A helical minibinder against a Hyphomicrobium primase-like domain

A tryptophan on a helix was the most distinctive residue of this site on the target, a primase-like DNA-binding domain-containing protein from Hyphomicrobium. Alanines and valines lay nearby, bordered by acidic residues and loops.

The target sequence: MGDKVEELGWQVATFAADRLHPDEYSCVGSSAVWEAYLAWCRERHAVPLAFAVFHNEFEKVAEAVGMKRRQVGAHVNYDGVRVESTVTA

The starting binder: SKELEKLERERDEEYVRDFRRLMRFLVKFQASRIYPSDKLEIAKRMYKRAREKVKTPEAKKELDKIYEETVKELKRLQRERERRRRRQ

Backbone model:
């Protein structure tokens, strides 16, 4: 019995801490964030959350650190942040 | 039970690692010129929540240490930003 409710909140925040960096000249869309999350999960051998669950938790993290959220049609963009892609060592 | 205590210690160690990552994340955004205000309040809320969740005194002590270091750095970054504004 894992504490899935507690880990859901911290898992997404930990992903953000590992992959997001402030960058005045960048923005990132919600789909790019999702793809980065999936890659992060593969590296950790973790089963990813469903998209809707991930998105809801990520919105909480984004709000907590003050990412500027911008709705663009059906998509959400976050200004002033870049997402780190998977880097082959 | 011994199995419960071991599980709690391992979970507490994971919480501490995650908390450290989260505090570094807040410092990174505080250092950015586009950061929101109130990183100190966010750090405090996360610290209180983490401290309530961990069970072992070792984990509580480590959280306290990480939090104190984080507050010091956030305040330093704020003072540095204030000094730059005054020089402009």
């Amino acid at each position: 019995m894992g504490d899935k409710v507690e880990e859901l909140g911290w898992q997404v925040a930990t992903f953000a801490a590992d992959r997001l960096h402030p960058d005045e000249y960048s923005c990132v869309g919600s789909s790019a964030v999702w793809e980065a999350y999936l890659a992060w999960c593969r590296e950790r051998h973790a089963v990813p959350l469903a998209f809707a669950v991930f998105h809801n938790e990520f919105e909480k993290v984004a709000e907590a650190v003050g990412m500027k959220r911008r709705q663009v049609g059906a998509h959400v963009n976050y200004d002033g942040v870049r997402v780190e892609s998977t880097v082959t060592a | 039970s011994k199995e419960l205590e071991k599980l709690e210690r391992e979970r507490d160690e994971e919480y501490v690692r995650d908390f450290r990552r989260l505090m570094r994340f807040l410092v990174k955004f505080q250092a950015s010129r586009i950061y929101p205000s109130d990183k100190l309040e966010i750090a405090k809320r996360m610290y209180k929540r983490a401290r309530e969740k961990v069970k072992t005194p070792e984990a509580k002590k480590e959280l306290d240490k990480i939090y104190e270091e984080t507050v010091k750095e956030l305040k330093r970054l704020q003072r540095e930003r204030e000094r730059r504004r005054r020089r402009q």

All structures and outcomes here were computed by a structure prediction model, so real binding may differ. The binder laid its first helix across the target's Trp10, Ala13 and Ala17, with a loop and a second helix completing the interface. Each candidate was one mutation of the baseline, the best design up to that point.

The first candidate put methionine in place of the binder's Phe25, which packed against the target's Ala16, Ala17, Val61 and Val65. The predicted interaction kept the strength of the baseline. Methionine retained all of these but Val61, its flexible chain perhaps adapting to the space left by the ring.

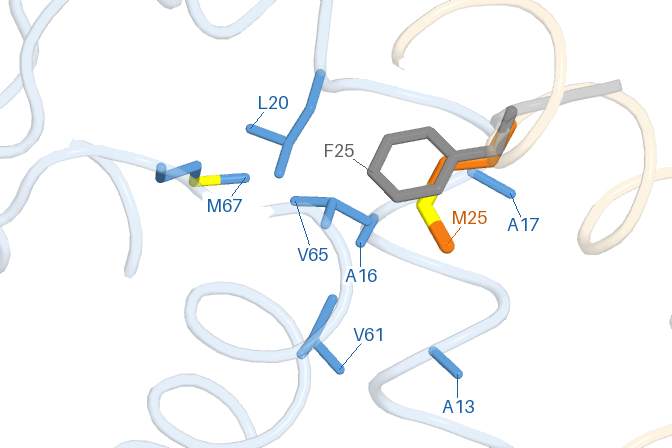
Methionine (orange) in place of Phe25 (gray), with target residues in blue, including Ala16, Ala17, Val61 and Val65. Dashes in these pictures mark polar contacts in a single prediction; some don't hold up in repeat predictions, and the text doesn't count them.

Next came glutamate in place of Lys39, a binder loop residue that only grazed the target's Val65. The two designs were computed to be about equivalent. Glutamate brushed the target's Ala64 and Val65, and a few contacts appeared elsewhere. With no charged partner here, the sign of the charge probably mattered little.

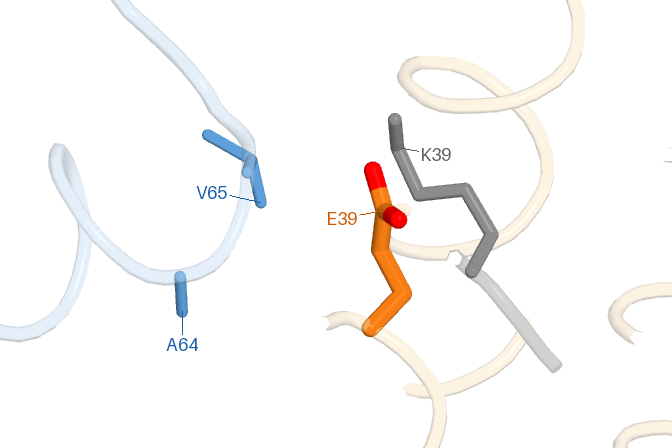
Glutamate in place of Lys39, beside the target's Ala64 and Val65.

Tyrosine in place of the binder's Phe25 added a hydroxyl to the ring lying on the target's alanine and valine patch. By the model's reckoning, this bound about as well as the baseline. Tyrosine hydrogen bonded to the target backbone at Ala16 and Leu20, but it left Val61, and the binder's Lys28 lost its own bond to Leu20. Gains and losses may have cancelled.

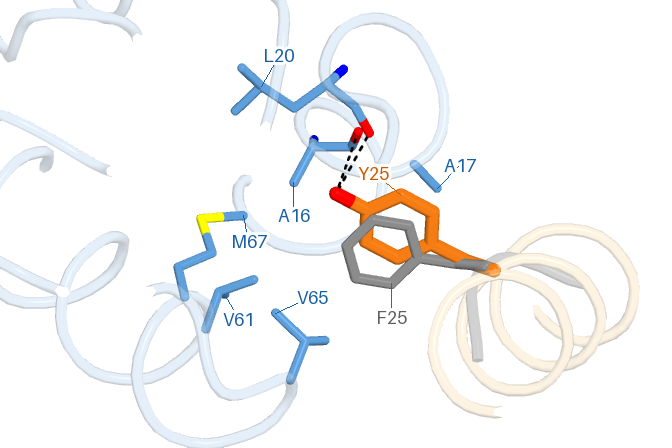
Tyrosine in place of Phe25, with the target's Ala16, Ala17, Leu20 and Val65.

On the binder's second helix, lysine was tried in place of Arg49, which formed a salt bridge with the target's Glu6. Predicted binding held at about the baseline level. Lysine found no lasting partner, suggesting that the bridge had contributed little, as is common for ion pairs exposed to water.

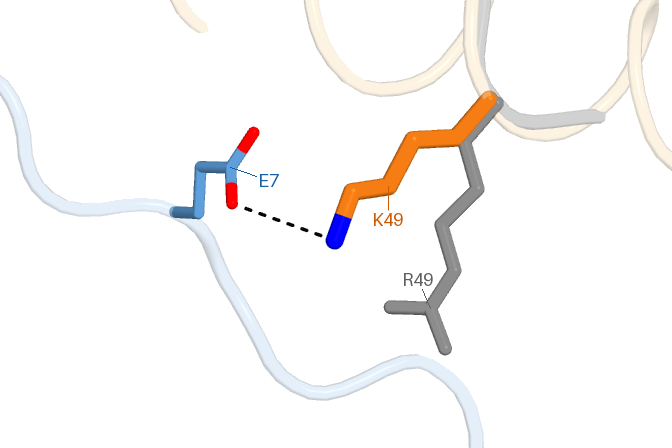
Lysine in place of Arg49 near the target's Glu7, with the old binder laid onto the new pose.

Valine in place of the binder's Ile42 removed a methylene from a side chain resting on the target's Ala64. The prediction improved, and this became the baseline. Valine still touched Ala64, while the binder's Ile34 gained the target's Pro22 and its Tyr35 gained the target's Gly80. The smaller residue may have let that loop settle closer.

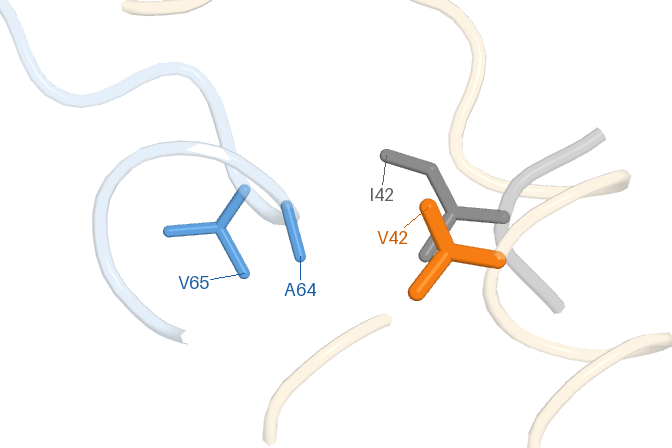
Valine in place of Ile42, next to the target's Ala64 and Val65.

Another candidate carried aspartate in place of the binder's Leu22, which lay against the target's Trp10, Ala13 and Thr14. The model judged it a far weaker binder and could not place it on the target with confidence. Burying a carboxylate against this largely nonpolar surface would cost it its water with little in return, a likely explanation.

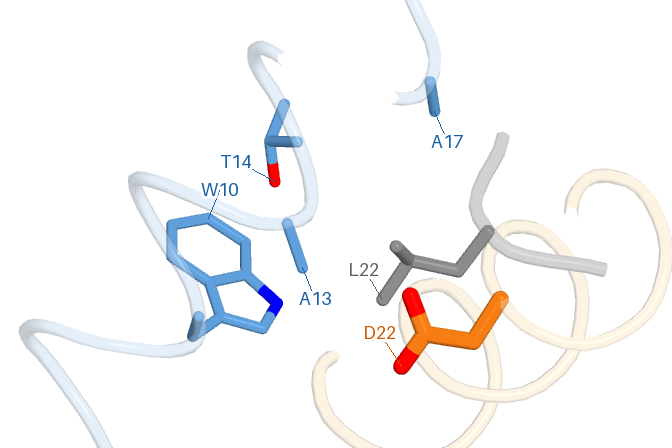
Aspartate in place of Leu22, with the target's Trp10, Ala13, Thr14 and Ala17.

Valine in place of the binder's Glu14 changed the residue that made a salt bridge with the target's Arg44. The modelled interaction was about as strong as before. Valine made no steady contact, and the binder's Tyr15 came off the target's Trp10. This ion pair also seemed dispensable.

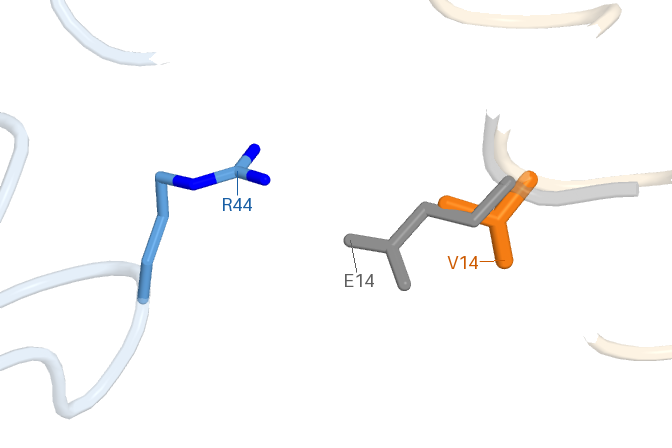
Valine in place of Glu14, near the target's Arg44.

Leucine then went in place of the binder's Phe25, still seated on the target's Ala16, Ala17, Val61 and Val65. Against the baseline, it was predicted to be far worse. Leucine missed Val61, but so had methionine, so that loss alone was no explanation. The binder's Arg21 lost a salt bridge to the target's Asp18, and its Lys28 traded a hydrogen bond to the target's His21 for one to the Ala17 backbone. The branched side chain may have fitted awkwardly and shifted the helix.

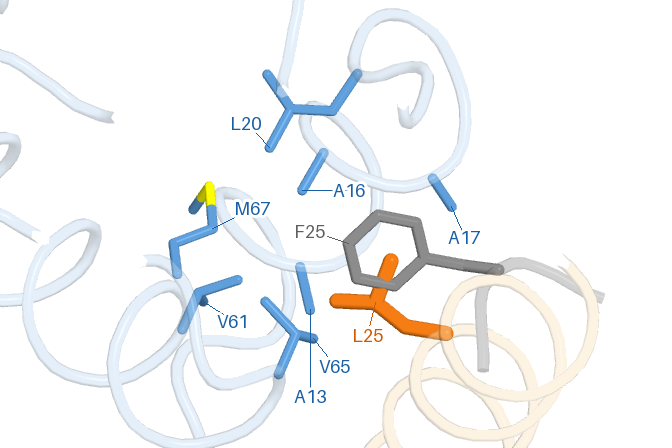
Leucine in place of Phe25, among the target's Ala16, Ala17, Val61 and Val65.

The next mutation was arginine in place of the binder's Lys53, then paired with the target's Asp3 and Glu7. The model rated it as good a binder as the baseline. Arginine bridged to the target's Glu6 instead and packed against it. This acidic stretch apparently offered a positive charge interchangeable partners.

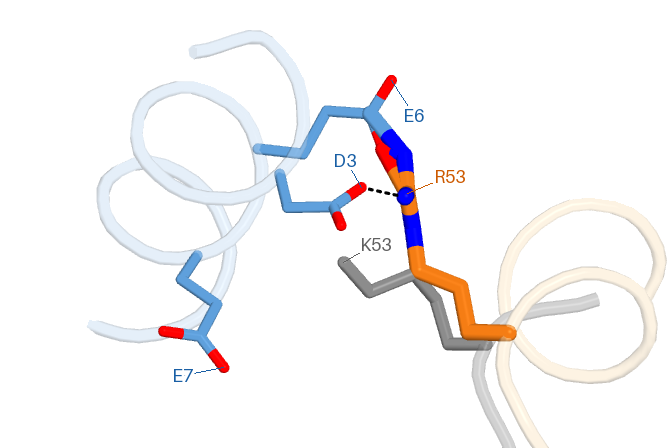
Arginine in place of Lys53, facing the target's Asp3, Glu6 and Glu7.

Methionine in place of the binder's Ala50 enlarged a residue that hardly reached the target's Trp10. The computed interaction neither gained nor lost appreciably. Methionine packed on the tryptophan, as did the binder's Met46, but its Tyr15, Asp18 and Phe19 all let go. The added bulk seemed merely to exchange one set of contacts for another.

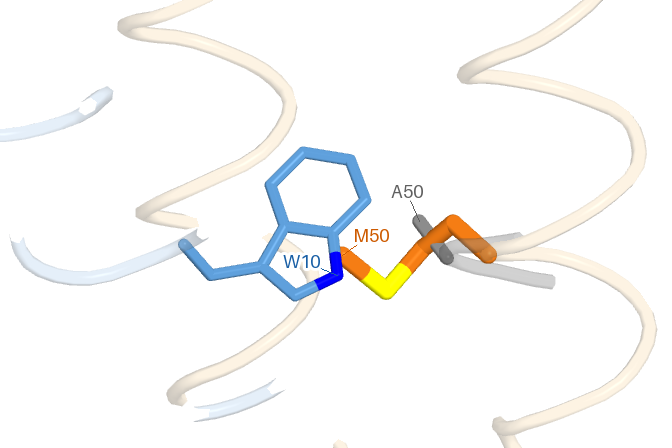
Methionine in place of Ala50, beside the target's Trp10.

Alanine was put in place of the binder's Leu26, which made only glancing contact with the target's Val65. The prediction came out worse than the baseline. Alanine had no steady target contact, and the binder's Arg21 and Lys28 picked up new ones. So small a direct loss hardly explained the result; the leucine may have supported the binder's own packing.

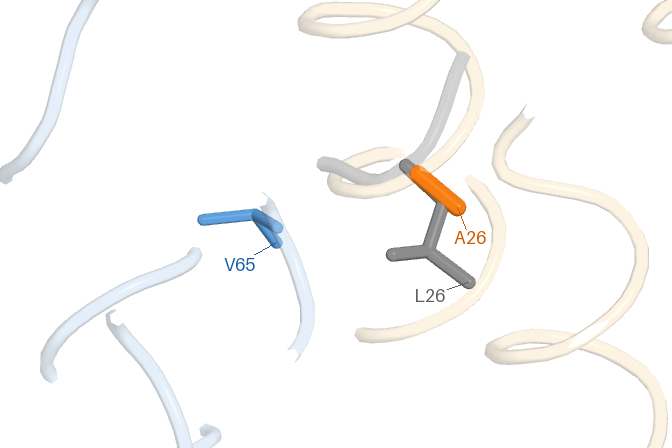
Alanine in place of Leu26, near the target's Val65.

Tyrosine in place of the binder's Phe25, on the same alanine and valine patch of the target, was tried again, now with Val42 present. By the model's reckoning, it bound more weakly than the baseline. It again bonded to the target backbone at Ala16 and Leu20, while the binder's Lys28 again lost Leu20. These contacts did not explain why a previously neutral mutation now carried a cost.

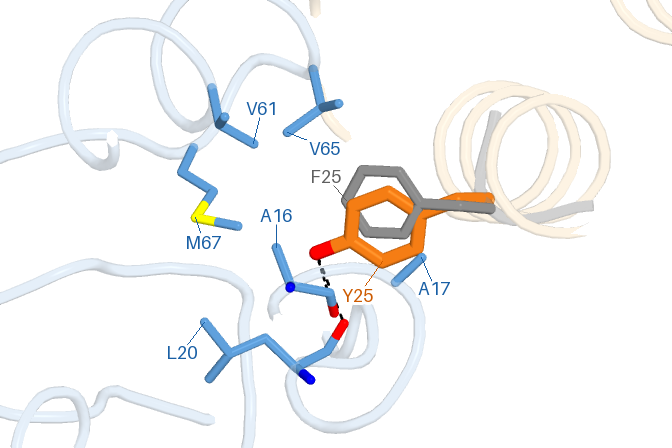
Tyrosine in place of Phe25 on the Val42 design, with the target's Ala16, Ala17, Leu20 and Val65.

Isoleucine in place of the binder's Leu22 moved the branch point of the side chain touching the target's Trp10, Ala13 and Thr14. The predicted interaction gained strength, and the mutation was carried forward. Isoleucine packed on Trp10 and Ala13 with no new partners, so the contacts did not account for the gain. Its shape may simply have fitted better.

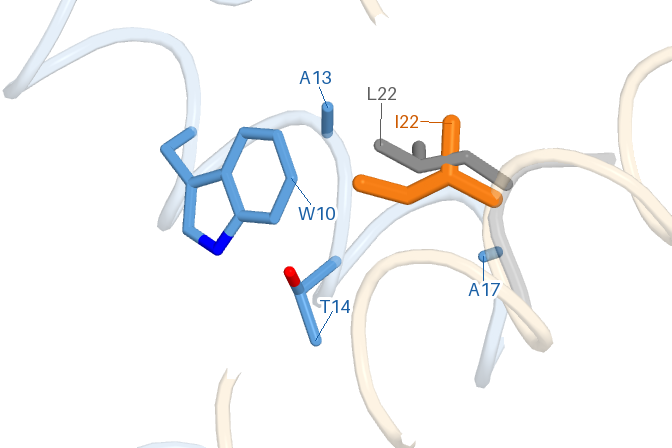
Isoleucine in place of Leu22, against the target's Trp10, Ala13 and Thr14.

Glutamate followed in place of the binder's Tyr15, whose ring packed on the target's Trp10. This was computed to be worse than the baseline. Glutamate hydrogen bonded to the tryptophan, but the ring packing was gone and the binder's Asp18 also lost touch with Trp10. An exposed hydrogen bond was probably poor compensation for nonpolar cover.

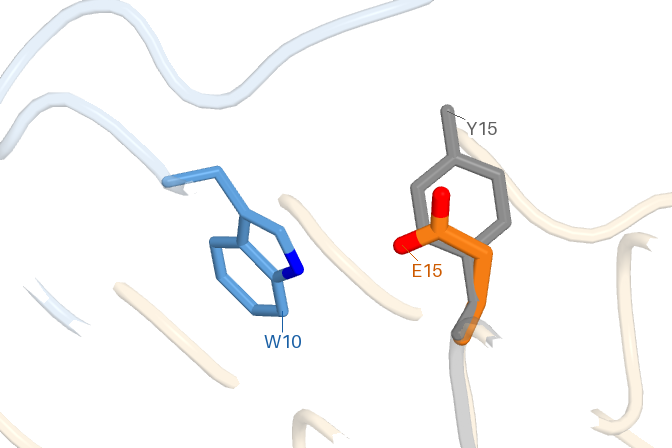
Glutamate in place of Tyr15, next to the target's Trp10.

Glutamate was also tried in place of the binder's Lys28, which hydrogen bonded to the target's His21 and Leu20 backbone and packed on its Pro22. The model saw little to choose between them. Glutamate kept the His21 bond and the Pro22 packing, suggesting that neither the positive charge nor the backbone bond was essential.

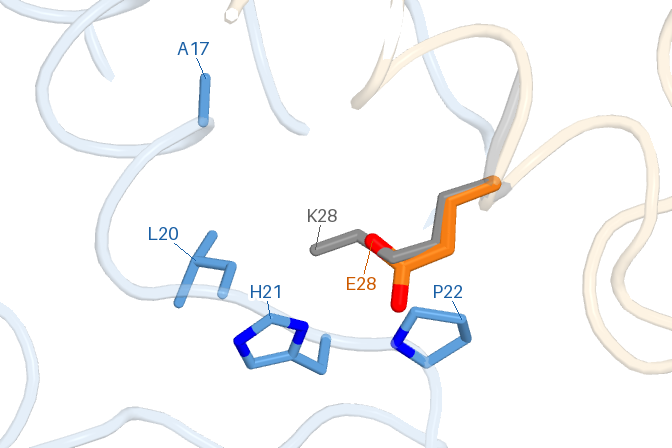
Glutamate in place of Lys28, with the target's Leu20, His21 and Pro22.

Methionine in place of the same Lys28 removed the amine that bonded to the target's Leu20 and His21. The predicted interaction again matched the baseline. Methionine packed on the target's His21 and Pro22 without hydrogen bonds. Packing on the proline, shared by all three side chains, may have been enough.

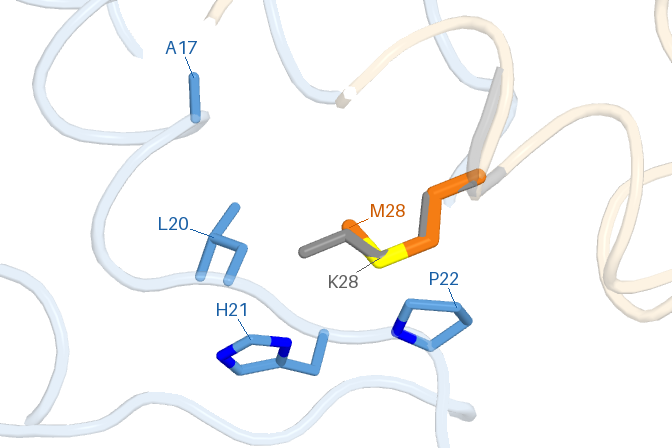
Methionine in place of Lys28, alongside the target's His21 and Pro22.

Phenylalanine in place of the binder's Ile22 brought a ring to the position touching the target's Trp10 and Ala13. The prediction was far worse than the baseline. The ring touched both, but the binder's Ala50 lost Trp10 and its Tyr35 lost a bond to the target's Val81 backbone. The extra bulk probably pushed the partners out of register.

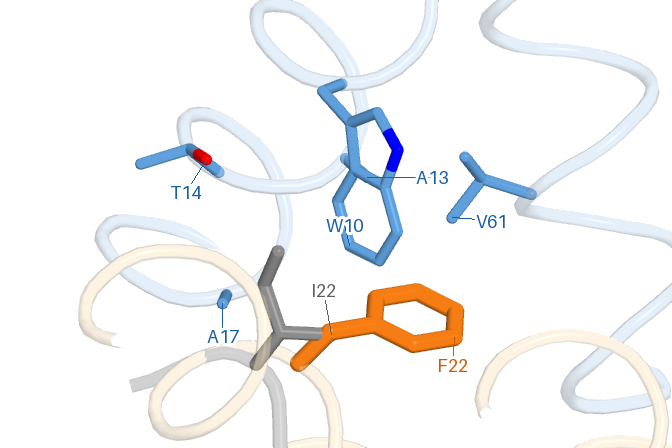
Phenylalanine in place of Ile22, with the target's Trp10, Ala13, Thr14 and Ala17.

In the binder's loop, methionine went in place of Tyr35, which packed on the target's Gly66, Met67 and Gly80 and hydrogen bonded to its backbone from Asp79 to Val81. The model considered it an equally good binder. Methionine made none of those bonds but kept the packing and added the target's Val65, so covering this surface may have sufficed.

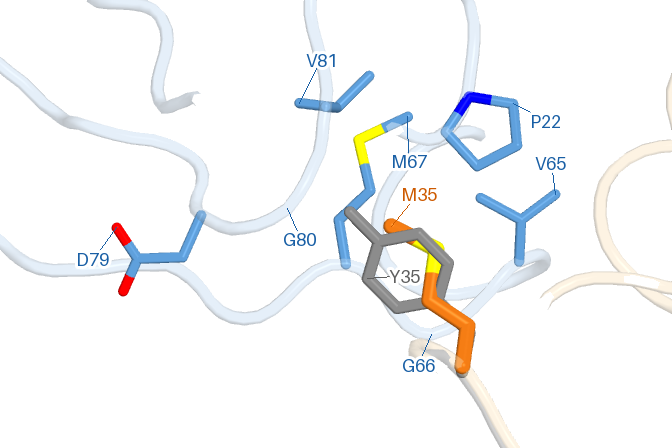
Methionine in place of Tyr35, among the target's Val65, Gly66, Met67 and Gly80.

Tyrosine was placed at the binder's Lys39, which by then packed on the target's Val65 and hydrogen bonded to its backbone. The predicted interaction grew stronger, making this the baseline. Tyrosine kept both contacts. The binder's Phe29 gained the target's Val81, its Glu14 bridged to the target's Arg44, and its Tyr35 reached Val65 while losing the bond to Val81. A ring may have covered the valine better than either charged side chain.

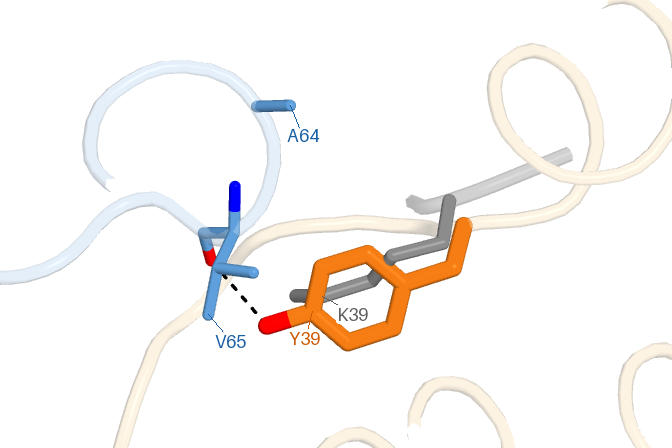
Tyrosine in place of Lys39, beside the target's Ala64 and Val65.

The best design overall combined Ile22, Tyr39 and Val42. It was predicted to be far better than the start, with a confidently modelled interface.

Its sequence: SKELEKLERERDEEYVRDFRRIMRFLVKFQASRIYPSDYLEVAKRMYKRAREKVKTPEAKKELDKIYEETVKELKRLQRERERRRRRQ

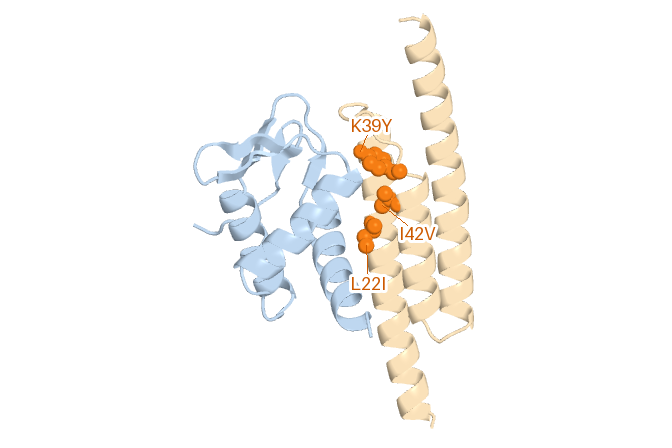
The final complex, with the target pale blue, the binder pale orange and the side chains that differ from the start as orange spheres.

The predictions favored a closely fitted nonpolar face running from the target's Trp10 to its Val65. At binder position 22, against the tryptophan, they preferred a medium aliphatic residue, isoleucine over leucine, and strongly disfavored aspartate and phenylalanine. Position 15 did better with a ring on that tryptophan than with an acid. At position 25, over the target's alanines, phenylalanine was the safest choice: methionine was tolerated in the starting design, tyrosine was neutral or harmful, and leucine was best avoided. Leucine at 26 was worth keeping despite its slight contact.

Around the target's Ala64 and Val65, the model favored a small valine at binder position 42 and tyrosine at 39. Positions 28 and 35 accepted substitutes that preserved their packing, and the salt bridges from positions 14, 49 and 53 could individually be lost or rerouted at little predicted cost. Overall, the predictions rewarded the right size and shape on the nonpolar patches more than additional polar contacts.